# Designing a nanobody against CinA

The target is the competence/damage-inducible domain protein CinA from *Mobiluncus mulieris*, possibly a single domain of it.

Target sequence: MNSTTPKPDEPNLGEAMDSPQLVATLLAQLARRGWKLAGAESLTGGMITSTIVDVPGASEVLLGGVVTYTDAIKNQVLGVSETLLETYTAYSGECALAMAAGARKLFGAEIAFAATGVAGPGSDQGFNPGIGFVACVSPSSSRIRSLRLPADWERGRIREAFTRAALDLIHEVLATDTGRNPVLGLPR

Starting nanobody (VHH), 124 residues: QVQLVESGGGLVQAGDSLRVSCAGSGFTFSIAGMGWFRQAPGKEREFVASISFDGSANYADSVRGRFTISRDNAESMMYLQMNSLKPEDTAVYYCAADLTGTGIATRPSDYDYWGQGTQVTVSS

Folding the sequences together gives this model.
């Protein structure tokens, strides 16, 4: 594994699919598993859900999404712990994970995404624009990804980058989740 | 992959004490709300105790004063100390995790991940 290996200017391997192609792939993978998808958004304001809806066939997989923009609503709608929000703030991986778990339960989905962070242009609670997290919770996995985007990006560009990161994270979870959760065999 | 593994179950006499444990892996244990549930044959799974990530505990009335829930976030462990055991405490005991972090969740549907259970039998 050599860092000196040149990367050709092929179809962008680091961004192998544009977002509509990625969503179409995700929808097909989820449909094959019989899994439903849901989400919770903060700074992205519904953009992740809207990007998924733009692709025909989303209605077979996507149950819905919520925009929980304030701490109080994160607690009230998703059940994100008040103590968690006080301890780590809304701009934390802890909060993103709790939002995804809350959405998964709220909608009865197998898999859920979340995004929370600072869109800017101003800082909030000492965090610069572009700082935040995406999360994804599935039957056998929970994952967080931090983002640290240039603070001088426009608000819309930051929100788009978080949206893409959420879609990428869902894709990664699907690639590593076995699909058939080994039935724990007991509860329910 | 998320795992919750219970241990420490067994057969004891009425009035005895027993401690069951739960090891968590594959998720961020330190921020999860954790819970114990139990299920006797032919009965619905029922809430026993829960604990928030910062250590605040909640108990079902039937066990309050006899059972103590605790956690060790550094070791990703949760415990249930069961004192003054009664035959009606006989059940499979399940560990559960709630990634929203509350310590007050009492319904099975509030929990994201579950262990396989450990049998506790209390003979009279």
């Amino acid at each position: 594994m050599n860092s000196t290996t040149p990367k050709p200017d092929e179809p962008n391997l680091g961004e192998a699919m544009d977002s509509p192609q990625l969503v179409a792939t995700l929808l097909a993978q989820l449909a094959r598993r019989g899994w439903k998808l849901a989400g919770a958004e903060s700074l992205t304001g519904g953009m992740i859900t809207s990007t998924i809806v733009d692709v025909p066939g989303a209605s077979e997989v996507l149950l819905g999404g919520v925009v929980t923009y304030t701490d109080a609503i994160k607690n009230q709608v998703l059940g994100v712990s008040e103590t968690l929000l006080e301890t780590y703030t809304a701009y934390s991986g802890e909060c993103a994970l709790a939002m995804a778990a809350g959405a998964r339960k709220l909608f009865g989905a197998e898999i859920a995404f979340a995004a929370t962070g600072v869109a800017g242009p101003g800082s909030d609670q000492g965090f610069n624009p572009g700082i935040g997290f995406v999360a994804c919770v599935s039957p056998s996995s929970s994952r967080i990804r931090s983002l640290r985007l240039p603070a001088d990006w426009e608000r819309g560009r930051i929100r788009e980058a978080f949206t893409r990161a959420a879609l990428d994270l869902i894709h990664e979870v699907l690639a590593t989740d076995t699909g058939r959760n080994p039935v724990l065999g007991l509860p329910r | 992959q998320v795992q919750l593994v219970e241990s420490g179950g067994g057969l004891v006499q009425a009035g005895d004490s027993l401690r069951v444990s739960c090891a968590g892996s594959g998720f961020t244990f330190s921020i999860a709300g954790m819970g114990w549930f139990r299920q006797a044959p032919g009965k619905e799974r029922e809430f026993v105790a829960s604990i928030s990530f910062d250590g605040s505990a909640n108990y079902a009335d039937s066990v309050r004063g006899r059972f103590t829930i605790s956690r060790d976030n550094a070791e990703s462990m949760m415990y249930l100390q069961m004192n003054s055991l009664k035959p009606e405490d006989t059940a499979v005991y399940y560990c559960a995790a709630d990634l929203t972090g509350t310590g007050i969740a009492t319904r099975p549907s509030d929990y994201d991940y579950w262990g396989q259970g450990t049998q506790v039998t209390v003979s009279s």

The site combines helical target residues, including T83, L84, Y88, E94, L97, A101, R104 and K105, with the G79–S81 loop and the strand and loop at V137–S142. Both chains are numbered sequentially, without an antibody numbering scheme.

No design here has been made or tested; all structures and outcomes are computed. Each round applies binder substitutions to the working design, the best one yet found.

## Round 1: G101S/D112G

According to the prediction, G101S/D112G makes the binder far worse at holding the target. In CDR3, D112 forms salt bridges with target R104 and K105, which glycine cannot do, while G101 only grazes target S81. The variant has no reliable placement, and the two effects cannot be separated.

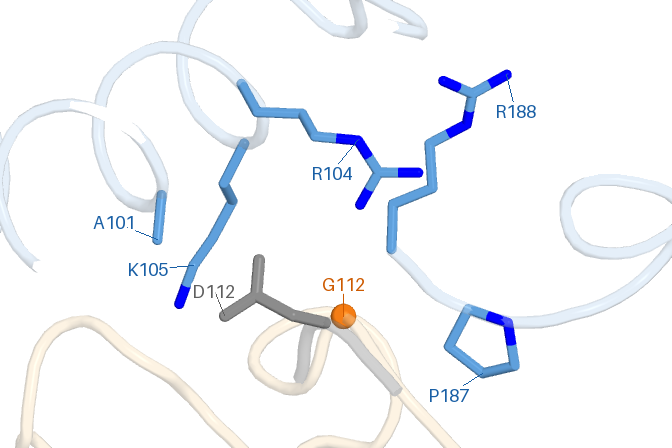
D112G near target R104 and K105, with the old side chain gray, the new one orange and target residues blue. The close-ups each come from a single predicted structure, whose polar contacts are dashed; a bond that most other predictions lack is treated as absent in the text.

## Round 2: G26N/F27Y/T28S/D112K

These four substitutions greatly weaken predicted binding. The three original CDR1 residues only brush target S142 or L97. Lysine at 112 would face the positive target R104 and K105, so repulsion is plausible, but the new contacts are uncertain.

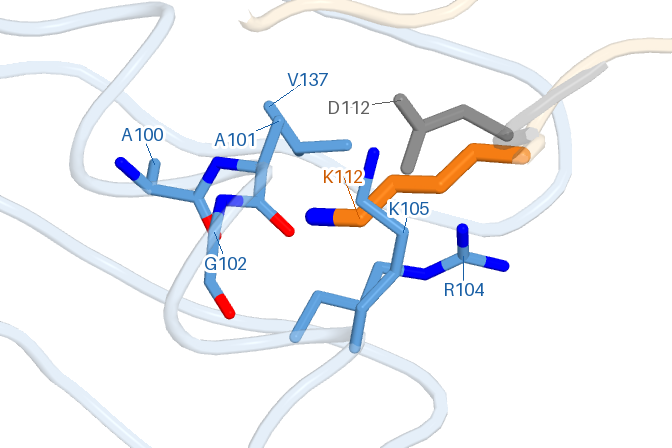
D112K, overlaid on the earlier pose, near target R104 and K105.

## Round 3: F53N/L99Y/S109G/Y111L

Set against the working design, this variant is predicted to be far inferior. F53 in CDR2 rests against target T83, L84 and Y88, and L99 in CDR3 against target L97, A101 and V137. S109 and Y111 just reach target K105. Making one hydrophobic contact polar and another bulkier may be costly, though no dependable pose emerges.

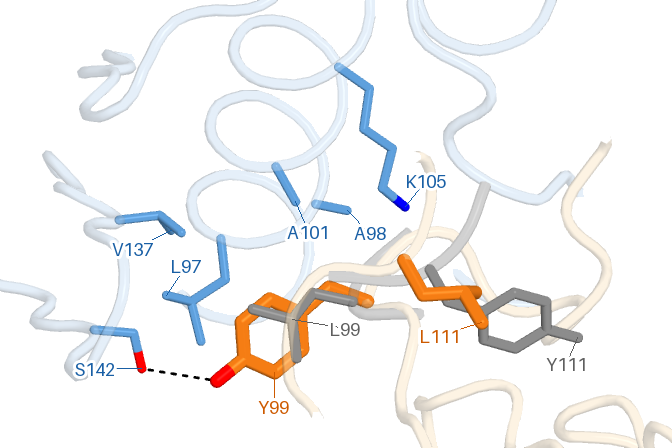
L99Y and Y111L with target L97, A101, K105 and V137.

## Round 4: I31L/T100I

The model has I31L/T100I holding the target much less well. I31 in CDR1 lies against target Y88 and E94. T100 in CDR3 nestles against target G79 and A101 and hydrogen-bonds to the backbones of G79 and S81. Isoleucine lacks threonine's hydroxyl, but the variant's placement is too uncertain to assign blame.

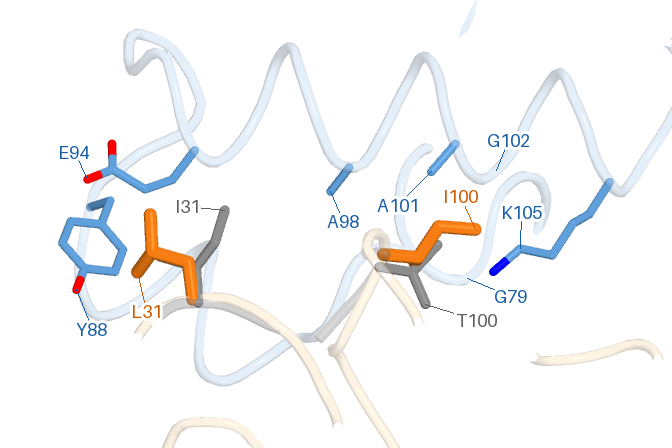
T100I and I31L, overlaid on the earlier pose, near target G79, Y88, E94 and A101.

## Round 5: T100A

T100A alone sharply weakens computed binding. Alanine keeps the backbone hydrogen bond with target S81, but loses the bond to G79 and the packing against G79 and A101. The threonine side chain therefore appears to matter in its own right.

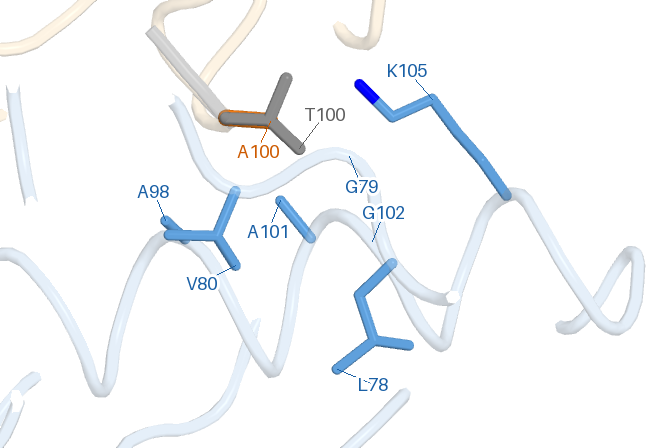
T100A near target G79, V80 and A101.

## Round 6: I31H/D110T

Compared with the working design, I31H/D110T is expected to bind far more weakly. Histidine puts a polar ring where I31 meets target Y88 and E94. D110 in CDR3 hydrogen-bonds to target K105 through its backbone, which threonine could in principle still do. Without a trustworthy pose, the cause stays open.

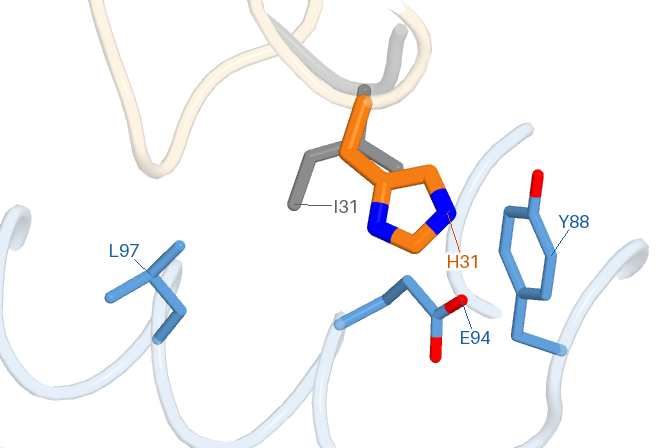
I31H, overlaid on the earlier pose, near target Y88, E94 and L97.

## Round 7: F53L/D54K

By the prediction, F53L/D54K makes the binder better at holding the target. In CDR2, L53 keeps phenylalanine's contact with target T83 but gives up L84 and Y88. K54 settles against T83, which aspartate only skimmed, and binder W114 gains contact with target L186.

Lysine's longer chain may supply useful packing, but neither substitution is isolated. Both enter the working design.

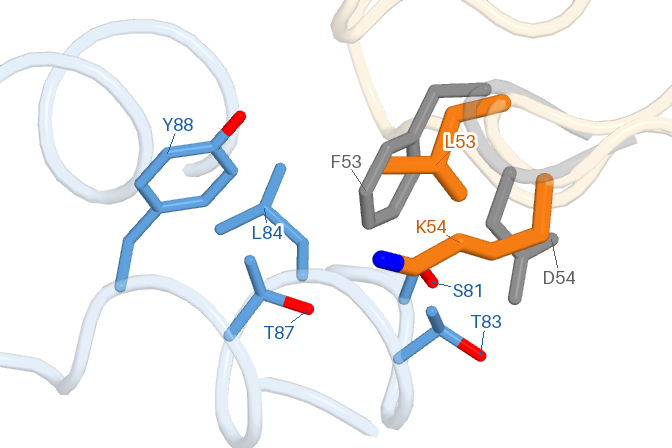
F53L and D54K beside target T83, L84, T87 and Y88.

## Round 8: K54H/T100N

This pair greatly weakens modelled binding and leaves the pose unresolved. Histidine replaces the lysine lying against target T83. Asparagine is polar but shaped differently from threonine, so it may fit poorly between target G79 and A101. Either change could be responsible.

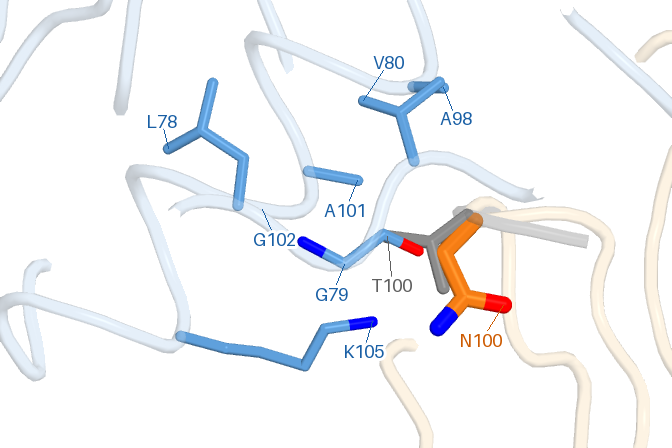
T100N, overlaid on the earlier pose, near target G79 and A101.

## Round 9: T28L

Set against the working design, T28L shows superior predicted binding. Threonine at this CDR1 position scarcely reaches target L97, whereas leucine lies against both L97 and E94. The longer nonpolar side chain probably covers helix surface that was left open. T28L is carried forward.

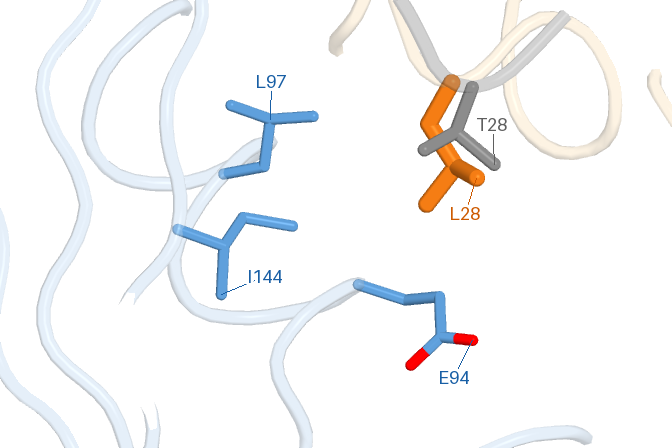
T28L beside target E94 and L97.

## Round 10: T100I

According to the prediction, T100I makes the binder much worse at holding the target. Isoleucine contacts target G79, V80, G102 and K105, but loses A101 and the backbone hydrogen bond with S81. Binder D112 stops packing against target K105, while binder Q1 gains a hydrogen bond to the target T176 backbone.

The larger side chain seems to shift the loop. With alanine also faring badly, this spot appears to suit threonine's size and polarity.

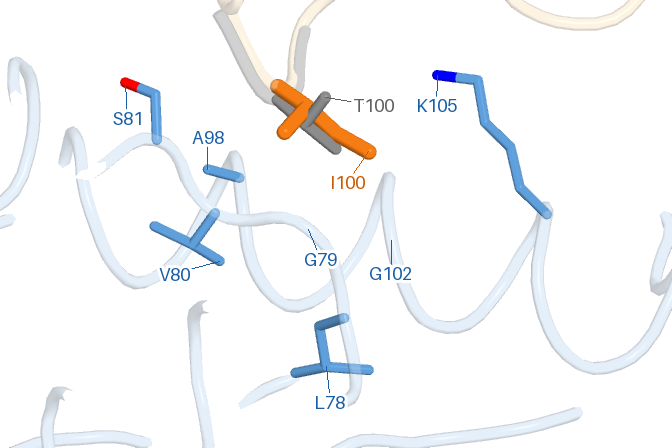
T100I among target G79, V80, S81, G102 and K105.

## Round 11: T102L/Y113L

These CDR3 substitutions cause a large loss of predicted binding. T102 only brushes target G79 and S81, but Y113 rests on target P139 and hydrogen-bonds to the backbones of S138 and S141. Leucine's side chain cannot make those bonds, a plausible cause, although the variant's contacts are unknown.

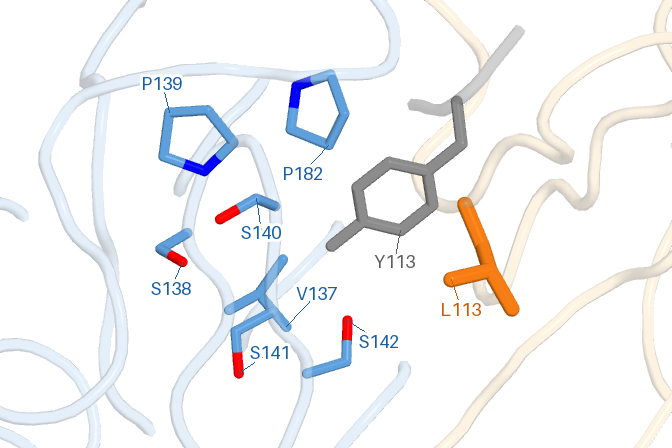
Y113L near target S138, P139 and S141.

## Round 12: L99H/P108L

Next to the working design, L99H/P108L is computed to be far inferior. Histidine keeps target A101 and trades V137 for L97. L108, also in CDR3, meets target P187, where proline only grazed L186. Binder D112 loses its salt bridge with target R104. A polar ring may suit this hydrophobic patch poorly, but its effect is not isolated.

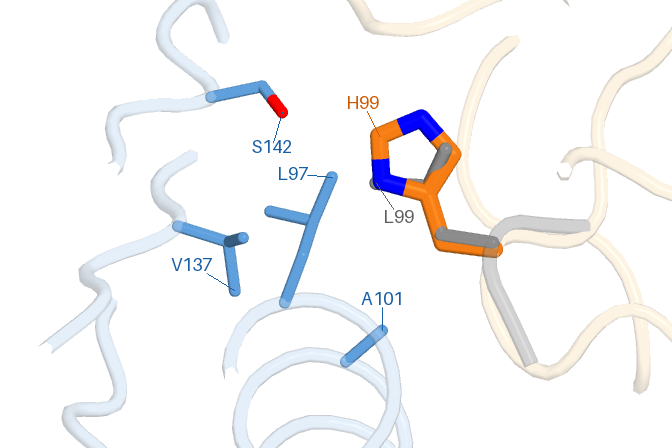
L99H near target L97, A101 and V137.

## Round 13: F27I/D112N

The model finds F27I/D112N far worse at holding the target and cannot place it reliably. F27 hardly meets target S142, though it may support CDR1's shape. Asparagine keeps roughly D112's size but removes the charge that pairs with target R104 and K105, which may contribute.

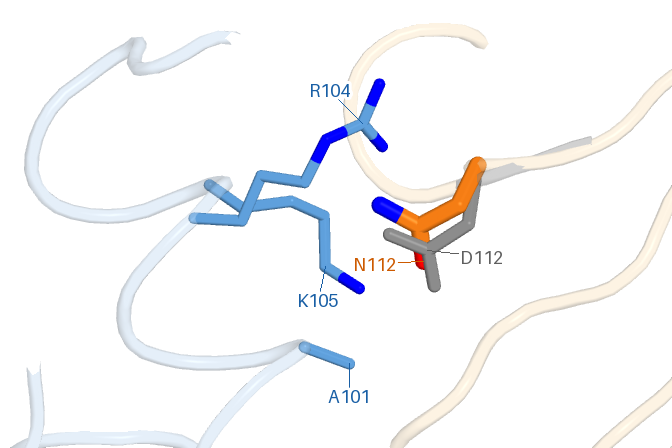
D112N, overlaid on the earlier pose, near target R104 and K105.

## Round 14: G33T/A57T/T102S/I104D

Together these substitutions strengthen predicted binding. Binder positions 33 (CDR1), 57 (CDR2) and 104 (CDR3) have no lasting target contact before or after, and S102, like threonine, only skims target G79 and S81.

Elsewhere, binder L53 gains target L84, K54 gains target T87, and L99 swaps target V137 for L97. Binder D112 loses its bridge to target R104. The loops may have resettled, but the contacts do not identify which substitution helps. All four join the working design.

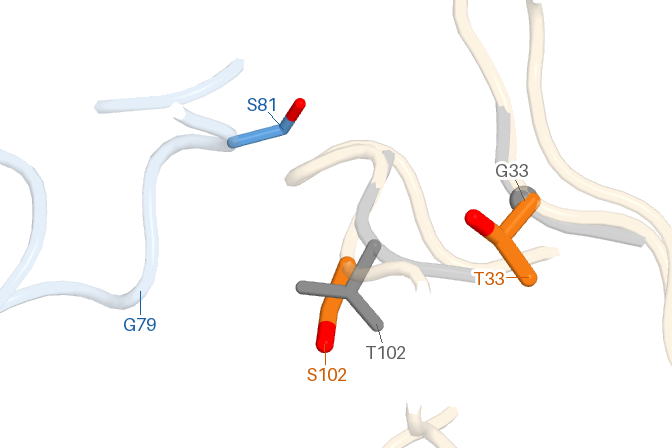
T102S and G33T, with target G79 and S81.

## Round 15: F27L/L99G/D110L/Y113R

Against the working design, this variant's expected binding is far inferior. Glycine removes the side chain covering target L97 and A101, and arginine replaces the ring resting on target P139. F27's faint contact with target S142 and D110's backbone bond to target K105 are also at stake. No clear pose remains to distinguish these effects.

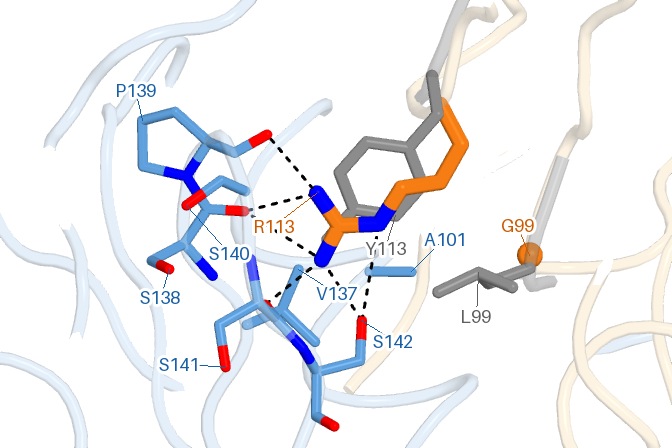
Y113R and L99G near target A101, S138, P139 and S141.

## Round 16: L53F/D98N/S102L/S109Y

The prediction has this set holding the target less well. F53 adds target T87 and Y88 to its contacts, Y109 hydrogen-bonds to the target K105 backbone, and L102 only brushes target S81. In CDR3, neutral N98 loses aspartate's salt bridge with K105.

Binder I31 loses target L84, K54 loses target T87, and T100 trades target G79 for A98. The losses seem to outweigh the new contacts, and the working design stays unchanged.

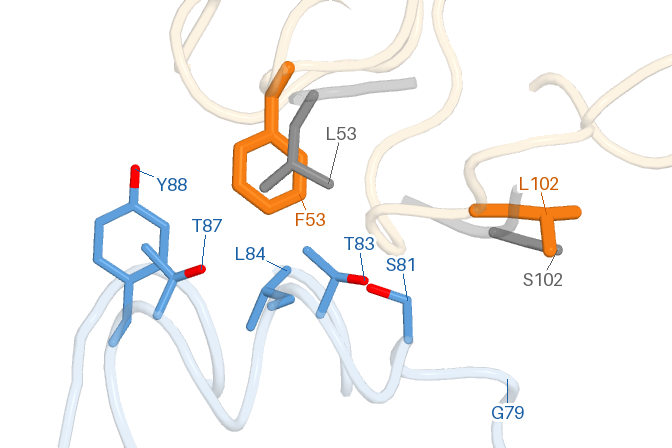
L53F and S102L with target S81, T83, L84, T87 and Y88.

## The final design

The best design comes from round 14. It carries T28L/G33T/F53L/D54K/A57T/T102S/I104D and is predicted to bind far better than the start, with a confidently modelled interface.

Final sequence: QVQLVESGGGLVQAGDSLRVSCAGSGFLFSIATMGWFRQAPGKEREFVASISLKGSTNYADSVRGRFTISRDNAESMMYLQMNSLKPEDTAVYYCAADLTGSGDATRPSDYDYWGQGTQVTVSS

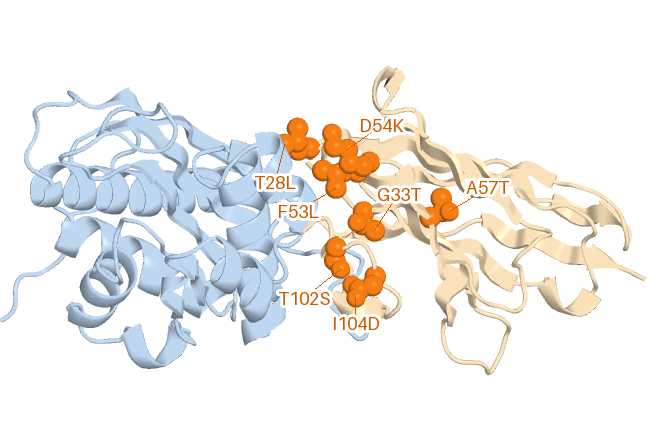
The final complex, with the target pale blue, the binder pale orange and side chains that differ from the start as orange spheres.

## What this target wants

The predictions favor threonine at binder position 100, beside the target G79–S81 loop, and leucine at 28, against target E94 and L97. Single substitutions support both choices.

The remaining evidence comes from combined changes and modelled contacts. It favors aliphatic binder residues at 31, 53 and 99 against the target helices, with K54 alongside target T83 and T87. It also favors acidic binder D98 and D112 facing target K105, while the bridge to target R104 appears dispensable. Binder Y113, helped by framework Q1 and V2, holds the target S138–S141 segment, and the backbones of binder G101 and D110 bond to target S81 and K105.

The predictions argue against shrinking or enlarging T100 and, more tentatively, against removing the negative charges near target K105 or replacing binder L99 or Y113. Added contacts can still accompany weaker predicted binding when existing ones are disturbed.